A lysine stood on one of the target's strands, with a leucine two places along, at the site where our starting nanobody was modelled. The target was a bacterial WxcM-like domain-containing protein. Every structure and every verdict on binding here came from computation, and none from experiment.

The target's sequence: MKPIPKHSDERGFLIEFLREDENILNFKGQVYASTISPGDIRGNHYHNEKTEIFCVLKGKLKVLIQNINSNKVDEFILDGNKEDLDRLLVPPKFAHTFTNIGNEEVILLAWGNKVHNHEDPDQYEFIIKKQ

The starting nanobody: QVQLQESGGGLVQAGGSLRLSCAVSGITFSAFVMYWYRQAPGKQRELVAIITIKEKILYADSAKGRFTISRDNTKNTVYLQMDNLKPEDTAVYYCNASNQDGNYWGQGTQVTVSS

Computed backbone of the complex, before any changes:
């Protein structure tokens, strides 16, 4: 996806995460945020129907992405210190793993094209074994 | 100079075991997340395992139940213990070190599993 500019001044910054006039989504669904501590991993799942778009506002996140029907692993870096912030689109059937590879807390912003249903979450574990 | 040197590969019969090592120099090893990947001939590189600076561990589906990743920060070394090896595990195995300061790859070590 096209990177988005930070509109910065001495007080902080503002981003326009997703805009209707980009014609890349139907604007239905849910926006959420989460944090990831240094050395922690989140995700480790895929969705059957949901598409998500991710952006990192602070910290540095290594994202591994794999179609569940393939052995190919793609690597992306989402870095909140860049002048223009990258956005990562994850389609259905793509497992994703977020690893905080930095020394500060990651703030992850996300949009999904379906509201999270706590009784039927459309989340399927991509196989992870306990140590 | 940053160096990642894999070792411990070789030829082994199906059902056998190998222990891979990746010795790391030129960085502060304890500050890096360590990865093992593999690439079979004609195929894309795939993840095998991750171990973070907090020793949080993730295994790819292909490695679950048979492989164990570990690290020794006193020896600047990450390990991959591979048990019950199968012909489909035949690949070049690479280690990777990543953090906010860098992303470094080893040259790989060949693992060949015969039937």
């Amino acid at each position: 996806m096209k990177p988005i500019p930070k509109h910065s001044d001495e007080r902080g910054f503002l981003i326009e995460f997703l805009r209707e006039d980009e014609n890349i989504l139907n604007f239905k669904g849910q926006v959420y945020a989460s944090t990831i501590s240094p050395g922690d991993i989140r995700g480790n799942h895929y969705h059957n129907e949901k598409t998500e778009i991710f952006c990192v506002l602070k910290g540095k996140l290594k994202v591994l992405i794999q179609n569940i029907n393939s052995n190919k692993v793609d690597e992306f870096i989402l870095d909140g210190n860049k002048e223009d912030l990258d956005r990562l689109l994850v389609p259905p059937k793509f497992a994703h793993t977020f690893t905080n590879i930095g020394n500060e807390e990651v703030i992850l912003l996300a949009w999904g094209n379906k509201v999270h249903n706590h009784e039927d979450p459309d989340q399927y574990e991509f196989i992870i074994k306990k140590q | 100079q940053v160096q990642l040197q894999e070792s411990g590969g070789g030829l082994v019969q199906a059902g056998g075991s190998l222990r891979l090592s990746c010795a790391v120099s030129g960085i502060t090893f304890s500050a890096f997340v360590m990865y093992w990947y593999r690439q079979a001939p004609g195929k894309q590189r795939e993840l095998v395992a991750i171990i973070t600076i907090k020793e949080k561990i993730l295994y790819a589906d292909s490695a679950k139940g048979r492989f164990t990743i570990s690290r020794d920060n006193t020896k600047n070394t990450v390990y991959l213990q591979m048990d019950n090896l199968k012909p489909e595990d035949t690949a070049v195995y690479y280690c990777n070190a990543s953090n906010q300061d860098g992303n470094y790859w080893g040259q790989g070590t060949q693992v060949t599993v015969s039937s």

We count straight along each chain, without antibody numbering. That lysine was the target's K62, and the binder's Y35, N96 and S98 all reached it. The binder's CDR2 lay across the target's G39, D40 and I41. Each trial mutated the incumbent, the best binder so far, and was compared with it.

We begin with I50Y, in CDR2, where the isoleucine grazed the target's I41, L64, T97 and T99. The predicted effect on binding was a probable impairment. No reliable pose emerged, perhaps because an aromatic ring needed more room than this spot offered.

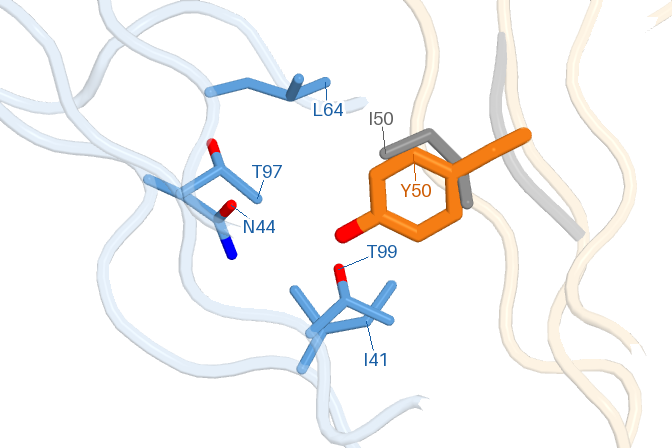
I50Y laid onto the earlier pose, with the old side chain gray, the new one orange, and target residues including I41, L64 and T99 blue. Each close-up shows one of several predicted models, with close polar atoms joined by dashes; only those that persist from model to model count as bonds in the text.

Next came S98D, at a CDR3 serine that hydrogen-bonded to the target's K62. The variant was predicted to be less able to bind, and it had no dependable pose. An acid beside a lysine sounds attractive, but aspartate is short and may have been unable to place its charge well in this design.

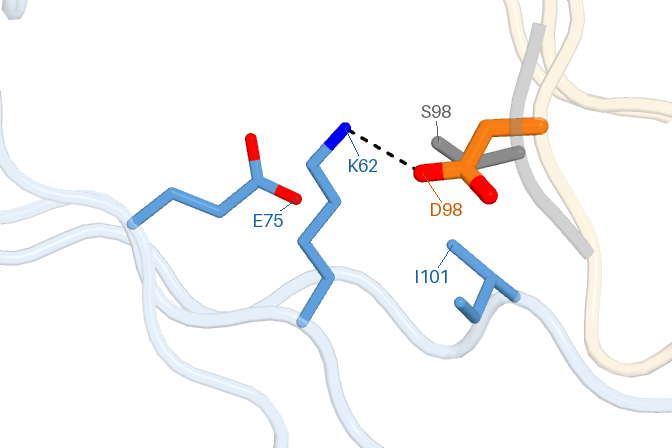
S98D with the target's K62, E75 and I101.

L58I changed a CDR2 leucine that rested against the target's I41, N44, T97 and I128. Predicted binding deteriorated, and the complex could not be modelled with confidence. Isoleucine branches closer to the backbone, which may have fitted poorly in these surroundings.

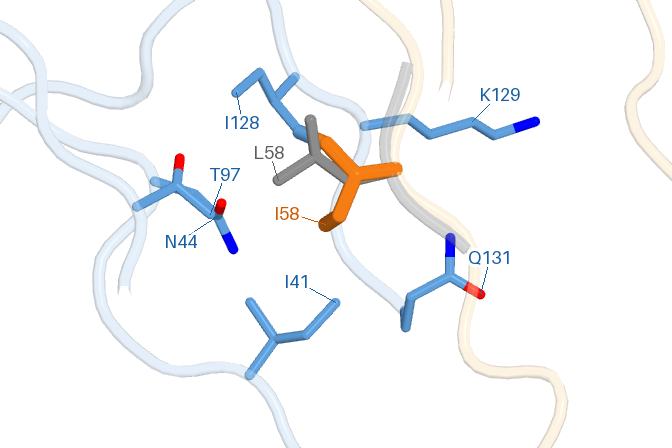
L58I with the target's I41, N44, T97 and I128.

The following trial paired L58N, at that same leucine, with N103M, at a CDR3 asparagine that skimmed the target's K62 and E75. The variant was expected to bind worse, and no trustworthy pose was found. A polar amide would plausibly cover hydrophobic surface less well than leucine, though either mutation could have been responsible.

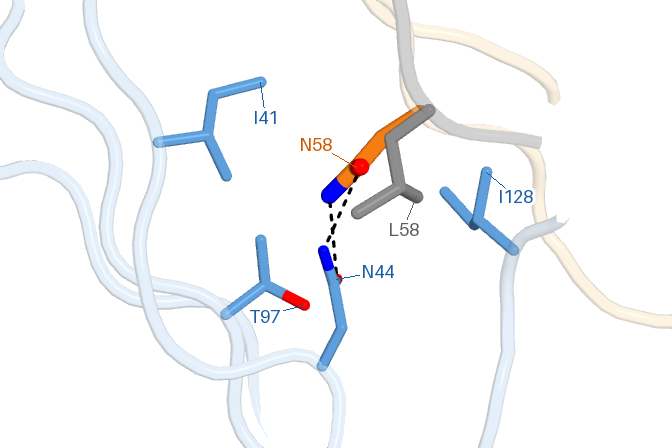
L58N with the target's I41, N44, T97 and I128.

Then came E55R with N96Q. The binder's E55, in CDR2, just brushed the target's Q131, while its N96, in CDR3, hydrogen-bonded to the target's K62. Bearing both, the binder was predicted to bind with much the same strength, so the incumbent stayed. The arginine found no lasting partner, and the glutamine kept the bond to K62. The binder's Q100 gained a hydrogen bond to the target's N103, while packing on the target's V73, I128 and Q131 was lost. These changes may have roughly cancelled.

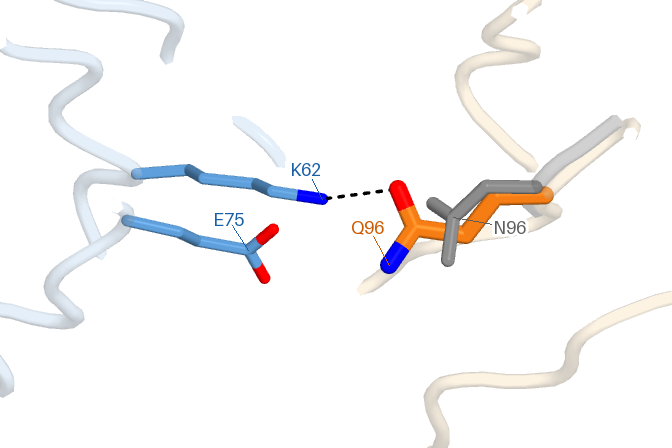
N96Q with the target's K62 and E75.

T52I replaced a CDR2 threonine that hydrogen-bonded to the backbone of the target's G39 and nestled against G39 and I41. The computed verdict was a probable impairment, with no reliable pose. Isoleucine keeps threonine's branching but is larger and has no hydroxyl, so the loop likely lost a polar anchor.

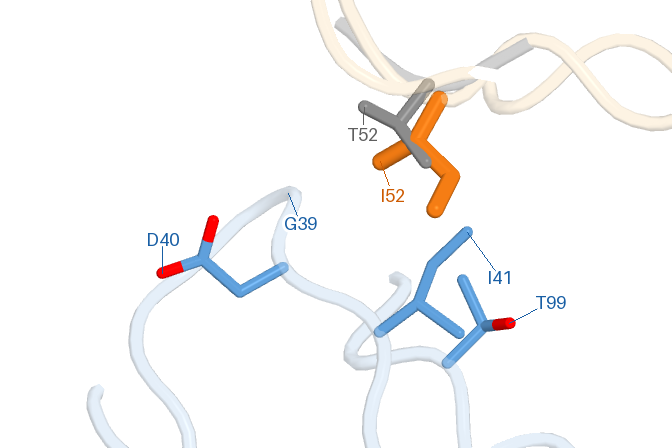
T52I laid onto the earlier pose, with the target's G39, D40, I41 and T99.

I57P altered a CDR2 isoleucine that leaned on the target's Q131. This was predicted to leave the binder less able to bind, and the pose became uncertain. Proline restricts the backbone and removes its amide hydrogen, which may have disturbed the neighboring binder residues.

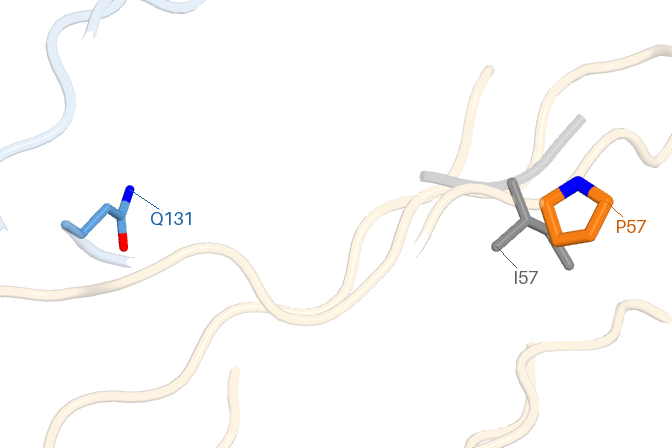
I57P with the target's Q131.

I57T went to the same isoleucine beside the target's Q131. Modelled binding remained comparable, and the mutation was not kept. Threonine made no persistent contact, and the binder's L58 and K64 lost their packing on the target's I128 and K129. The contact with Q131 thus looked dispensable, suggesting that proline's trouble lay in the backbone.

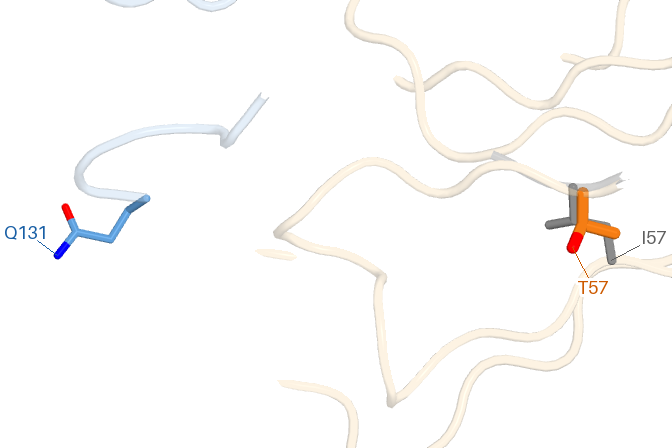
I57T with the target's Q131.

Y35S and Y59F were tried together. The binder's Y35, in CDR1, lay against the target's K62, and its Y59, in CDR2, lightly touched the target's I127, I128 and K129. The variant was predicted to bind better and became the incumbent. The serine hardly reached K62, while the phenylalanine settled against K129, whose long carbon chain can support a ring.

Contacts shifted elsewhere too. The binder's Y37 now met the target's E75, its K56 met the target's I41, and its N99 made a backbone hydrogen bond to the target's K60. Packing on the target's T99, N71 and K72 disappeared. The binder seems to have reseated itself, and we cannot credit either mutation alone.

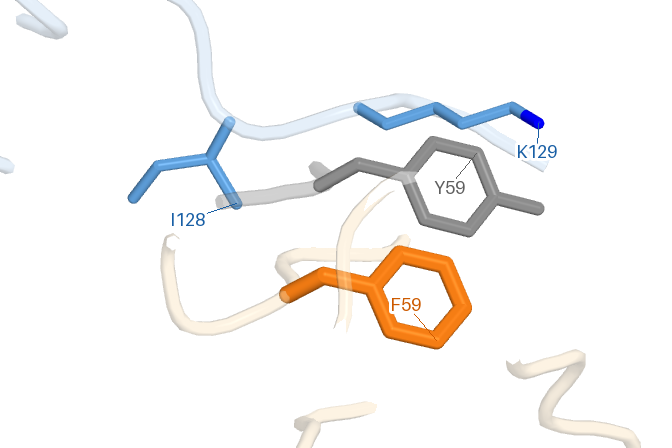
Y59F with the target's I128 and K129.

On this new incumbent, I57M replaced the isoleucine that still touched the target's Q131. The binder was expected to hold the target about as strongly, and the incumbent stood. Methionine only grazed the target's I41, K129 and Q131. The binder's F59 picked up Q131, and its N99 lost the bond to the target's K60. Again, the side chain at 57 appeared to contribute little.

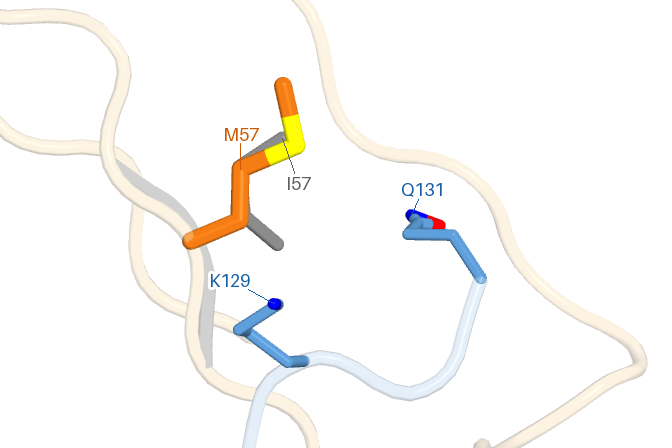
I57M with the target's K129 and Q131.

I50W returned to the binder's I50, now in faint contact with the target's K62 and L64. The prediction was a large impairment, with no credible pose. As with tyrosine, crowding was a plausible cause: a residue that touches little does not necessarily have space to grow.

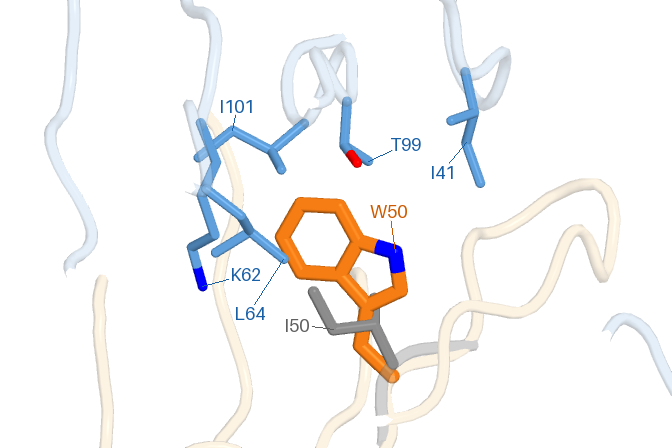
I50W laid onto the earlier pose, with the target's I41, K62, L64, T99 and I101.

I50Q, at the same isoleucine, came with Q100H. That CDR3 glutamine lay on the target's G102 and hydrogen-bonded to E104 and the backbone of N103. The pair was predicted to leave the binder far less able to bind, and no pose could be trusted. Glutamine may have been too polar for position 50, or histidine unable to reproduce the bonds at 100. The trial could not separate the two.

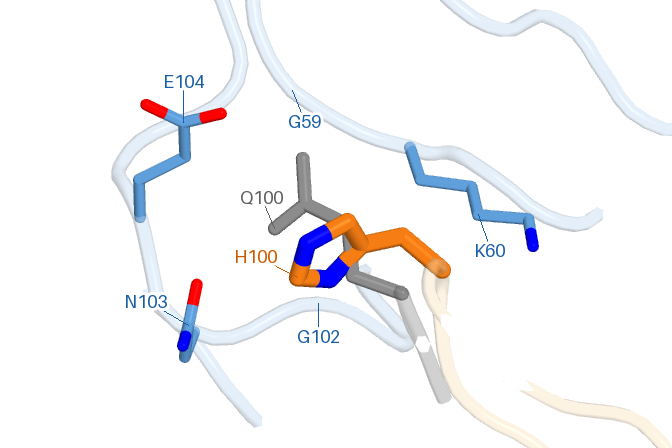
Q100H laid onto the earlier pose, with the target's K60, G102, N103 and E104.

L58I was then tried on the current incumbent, where the leucine touched the target's I41 and T97. Predicted binding remained comparable, and the leucine stayed. Isoleucine sat against the target's I41, L64 and I128, apparently trading one set of packing contacts for another. The same mutation had fared worse in the starting design, so its effect seemed to depend on the rest of the interface.

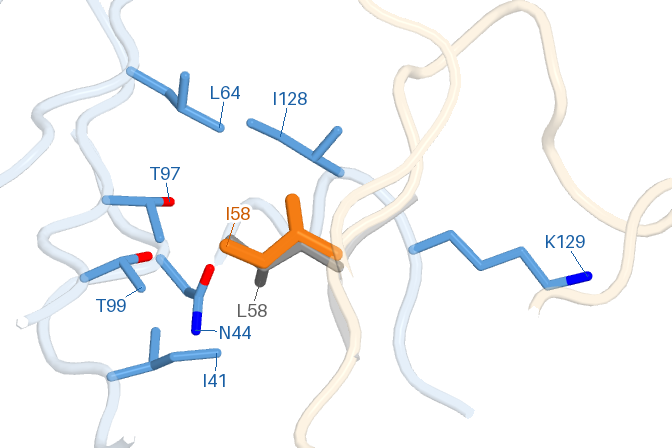
L58I with the target's I41, L64, T97 and I128.

S98E changed the CDR3 serine, which by now merely brushed the target's I101. The variant was computed to bind better and took over as incumbent. The glutamate formed a salt bridge with the target's K62 and lay against I101. It has one more methylene than aspartate, which probably let it reach the lysine while covering some hydrophobic surface. Aspartate, though, had been tried with the binder's Y35 still beside K62, so length may not have been the only difference.

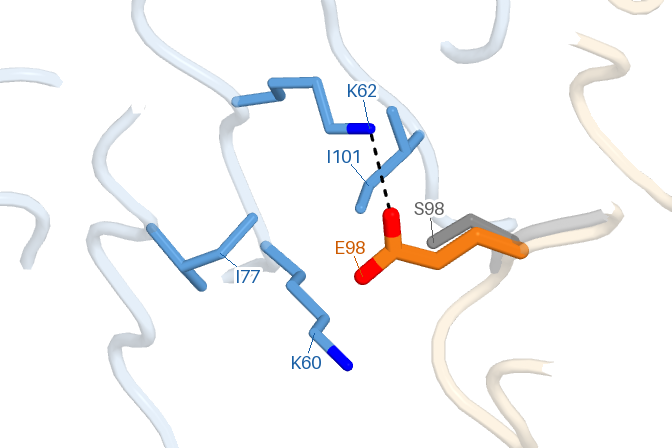
S98E with the target's K60, K62, I77 and I101.

K56F and F59N arrived together in CDR2, where the lysine rested on the target's I41 and the phenylalanine on its K129. With both, the binder was predicted to bind less strongly. The new ring at 56 touched the target's D40, I41 and K130, but the asparagine only skimmed I128, and the binder's D61 lost a hydrogen bond to the target's Q66. Losing the ring at 59 may have cost something, as may removing a positive charge near the target's D40.

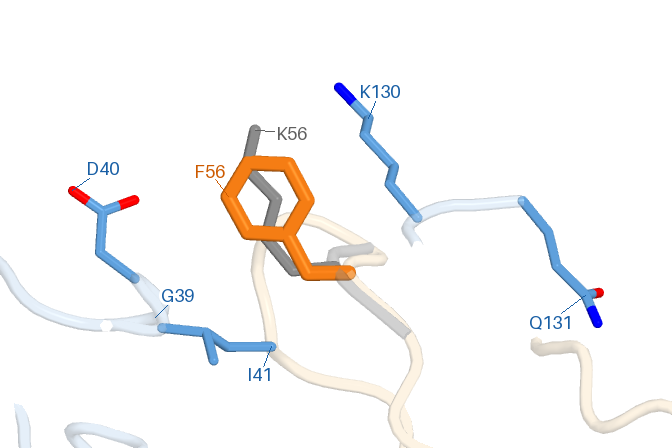
K56F with the target's D40, I41 and K130.

A31K changed a CDR1 alanine that had no regular contact with the target. In the prediction it was a probable wash, and it was not carried forward. The lysine just reached the target's N103, while CDR2 lost contacts with the target's P38, G39 and Q131. The contacts do not explain why those losses cost so little.

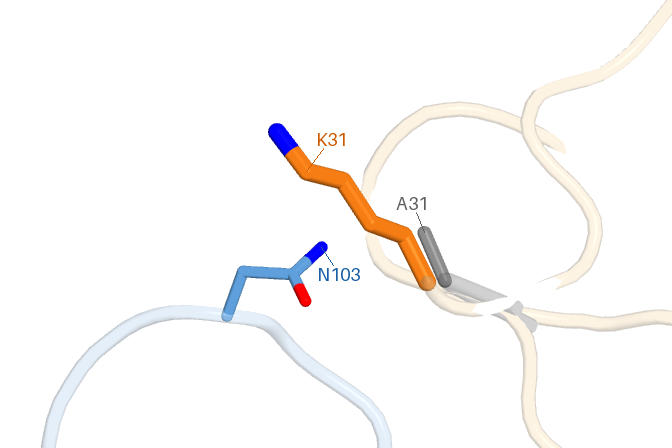
A31K with the target's N103.

F59Y was combined with Q100E. The binder's F59 lay on the target's K129, and its Q100 touched the target's K60, G102 and N103, hydrogen-bonding to the last. The variant was predicted to be less able to bind. Yet tyrosine still met K129, and glutamate kept the bonds to N103, losing only the packing on K60. The contacts explain little here. A new negative charge near the target's E104 could have hurt, as could the restored hydroxyl at 59.

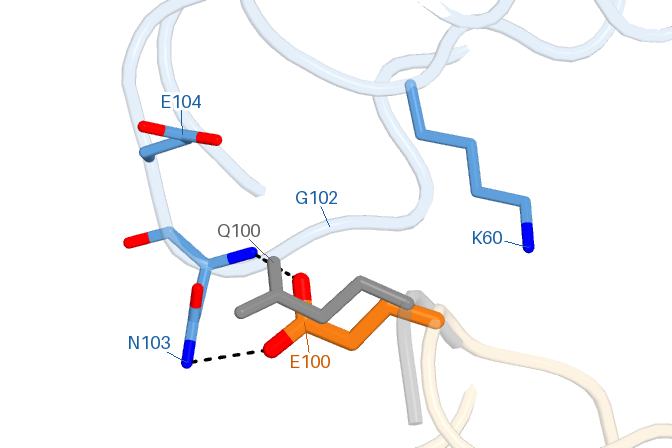
Q100E with the target's K60, G102, N103 and E104.

L58W replaced the CDR2 leucine that rested on the target's I41 and T97. Predicted binding improved greatly, and this variant became the incumbent. The tryptophan lay against different target residues, L64 and V73, while the binder's I57 let go of the target's Q131. The broad indole probably covered a hydrophobic patch more fully than leucine or isoleucine could.

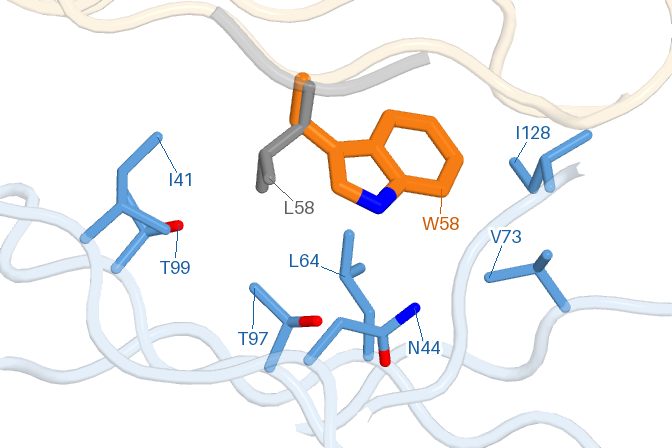
L58W with the target's I41, L64, V73 and T97.

That was the best design overall. It carried Y35S, L58W, Y59F and S98E, had a confidently modelled interface, and was predicted to bind far better than the starting nanobody.

Its sequence: QVQLQESGGGLVQAGGSLRLSCAVSGITFSAFVMSWYRQAPGKQRELVAIITIKEKIWFADSAKGRFTISRDNTKNTVYLQMDNLKPEDTAVYYCNAENQDGNYWGQGTQVTVSS

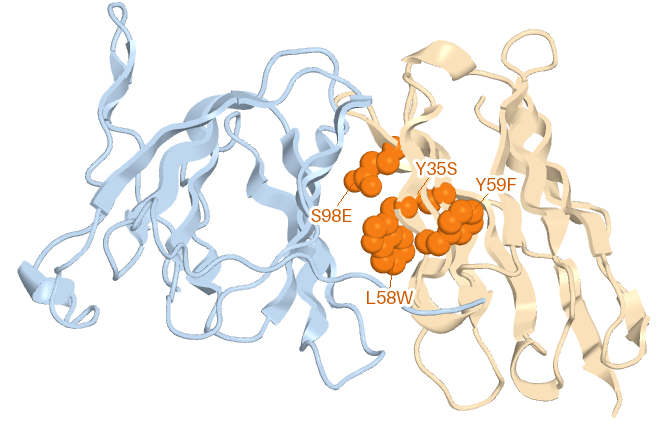
The final complex, with the target pale blue, the binder pale orange, and the side chains that differ from the start as orange spheres.

So what did this target want? The predictions favored a large aromatic side chain at binder position 58, over the target's L64 and V73, and a long acidic one at 98, pairing with the target's K62 beside I101. They favored keeping a small hydrogen-bonding threonine at 52, against the backbone of the target's G39. Serine at 35 and phenylalanine at 59 were favored as a pair, although neither made a firm contact in the final model.

Around these, the binder's K54 formed a salt bridge with the target's D40, and its Y37 and D61 hydrogen-bonded to the target's E75 and Q66, though none was tested by mutation. The binder's Q100 held the target's loop at G102 and N103, and its K56 lay on the target's I41. Both looked worth keeping, with the caution that they were changed only in pairs.

The predictions argued against aromatic bulk at binder position 50, isoleucine at 52, proline at 57 and, at least in the starting design, aspartate at 98. They found little to gain from the other changes at 31, 55, 57 and 96. Above all, they favored covering the target's hydrophobic patch and reaching its K62, while leaving CDR2 anchored on the target's backbone.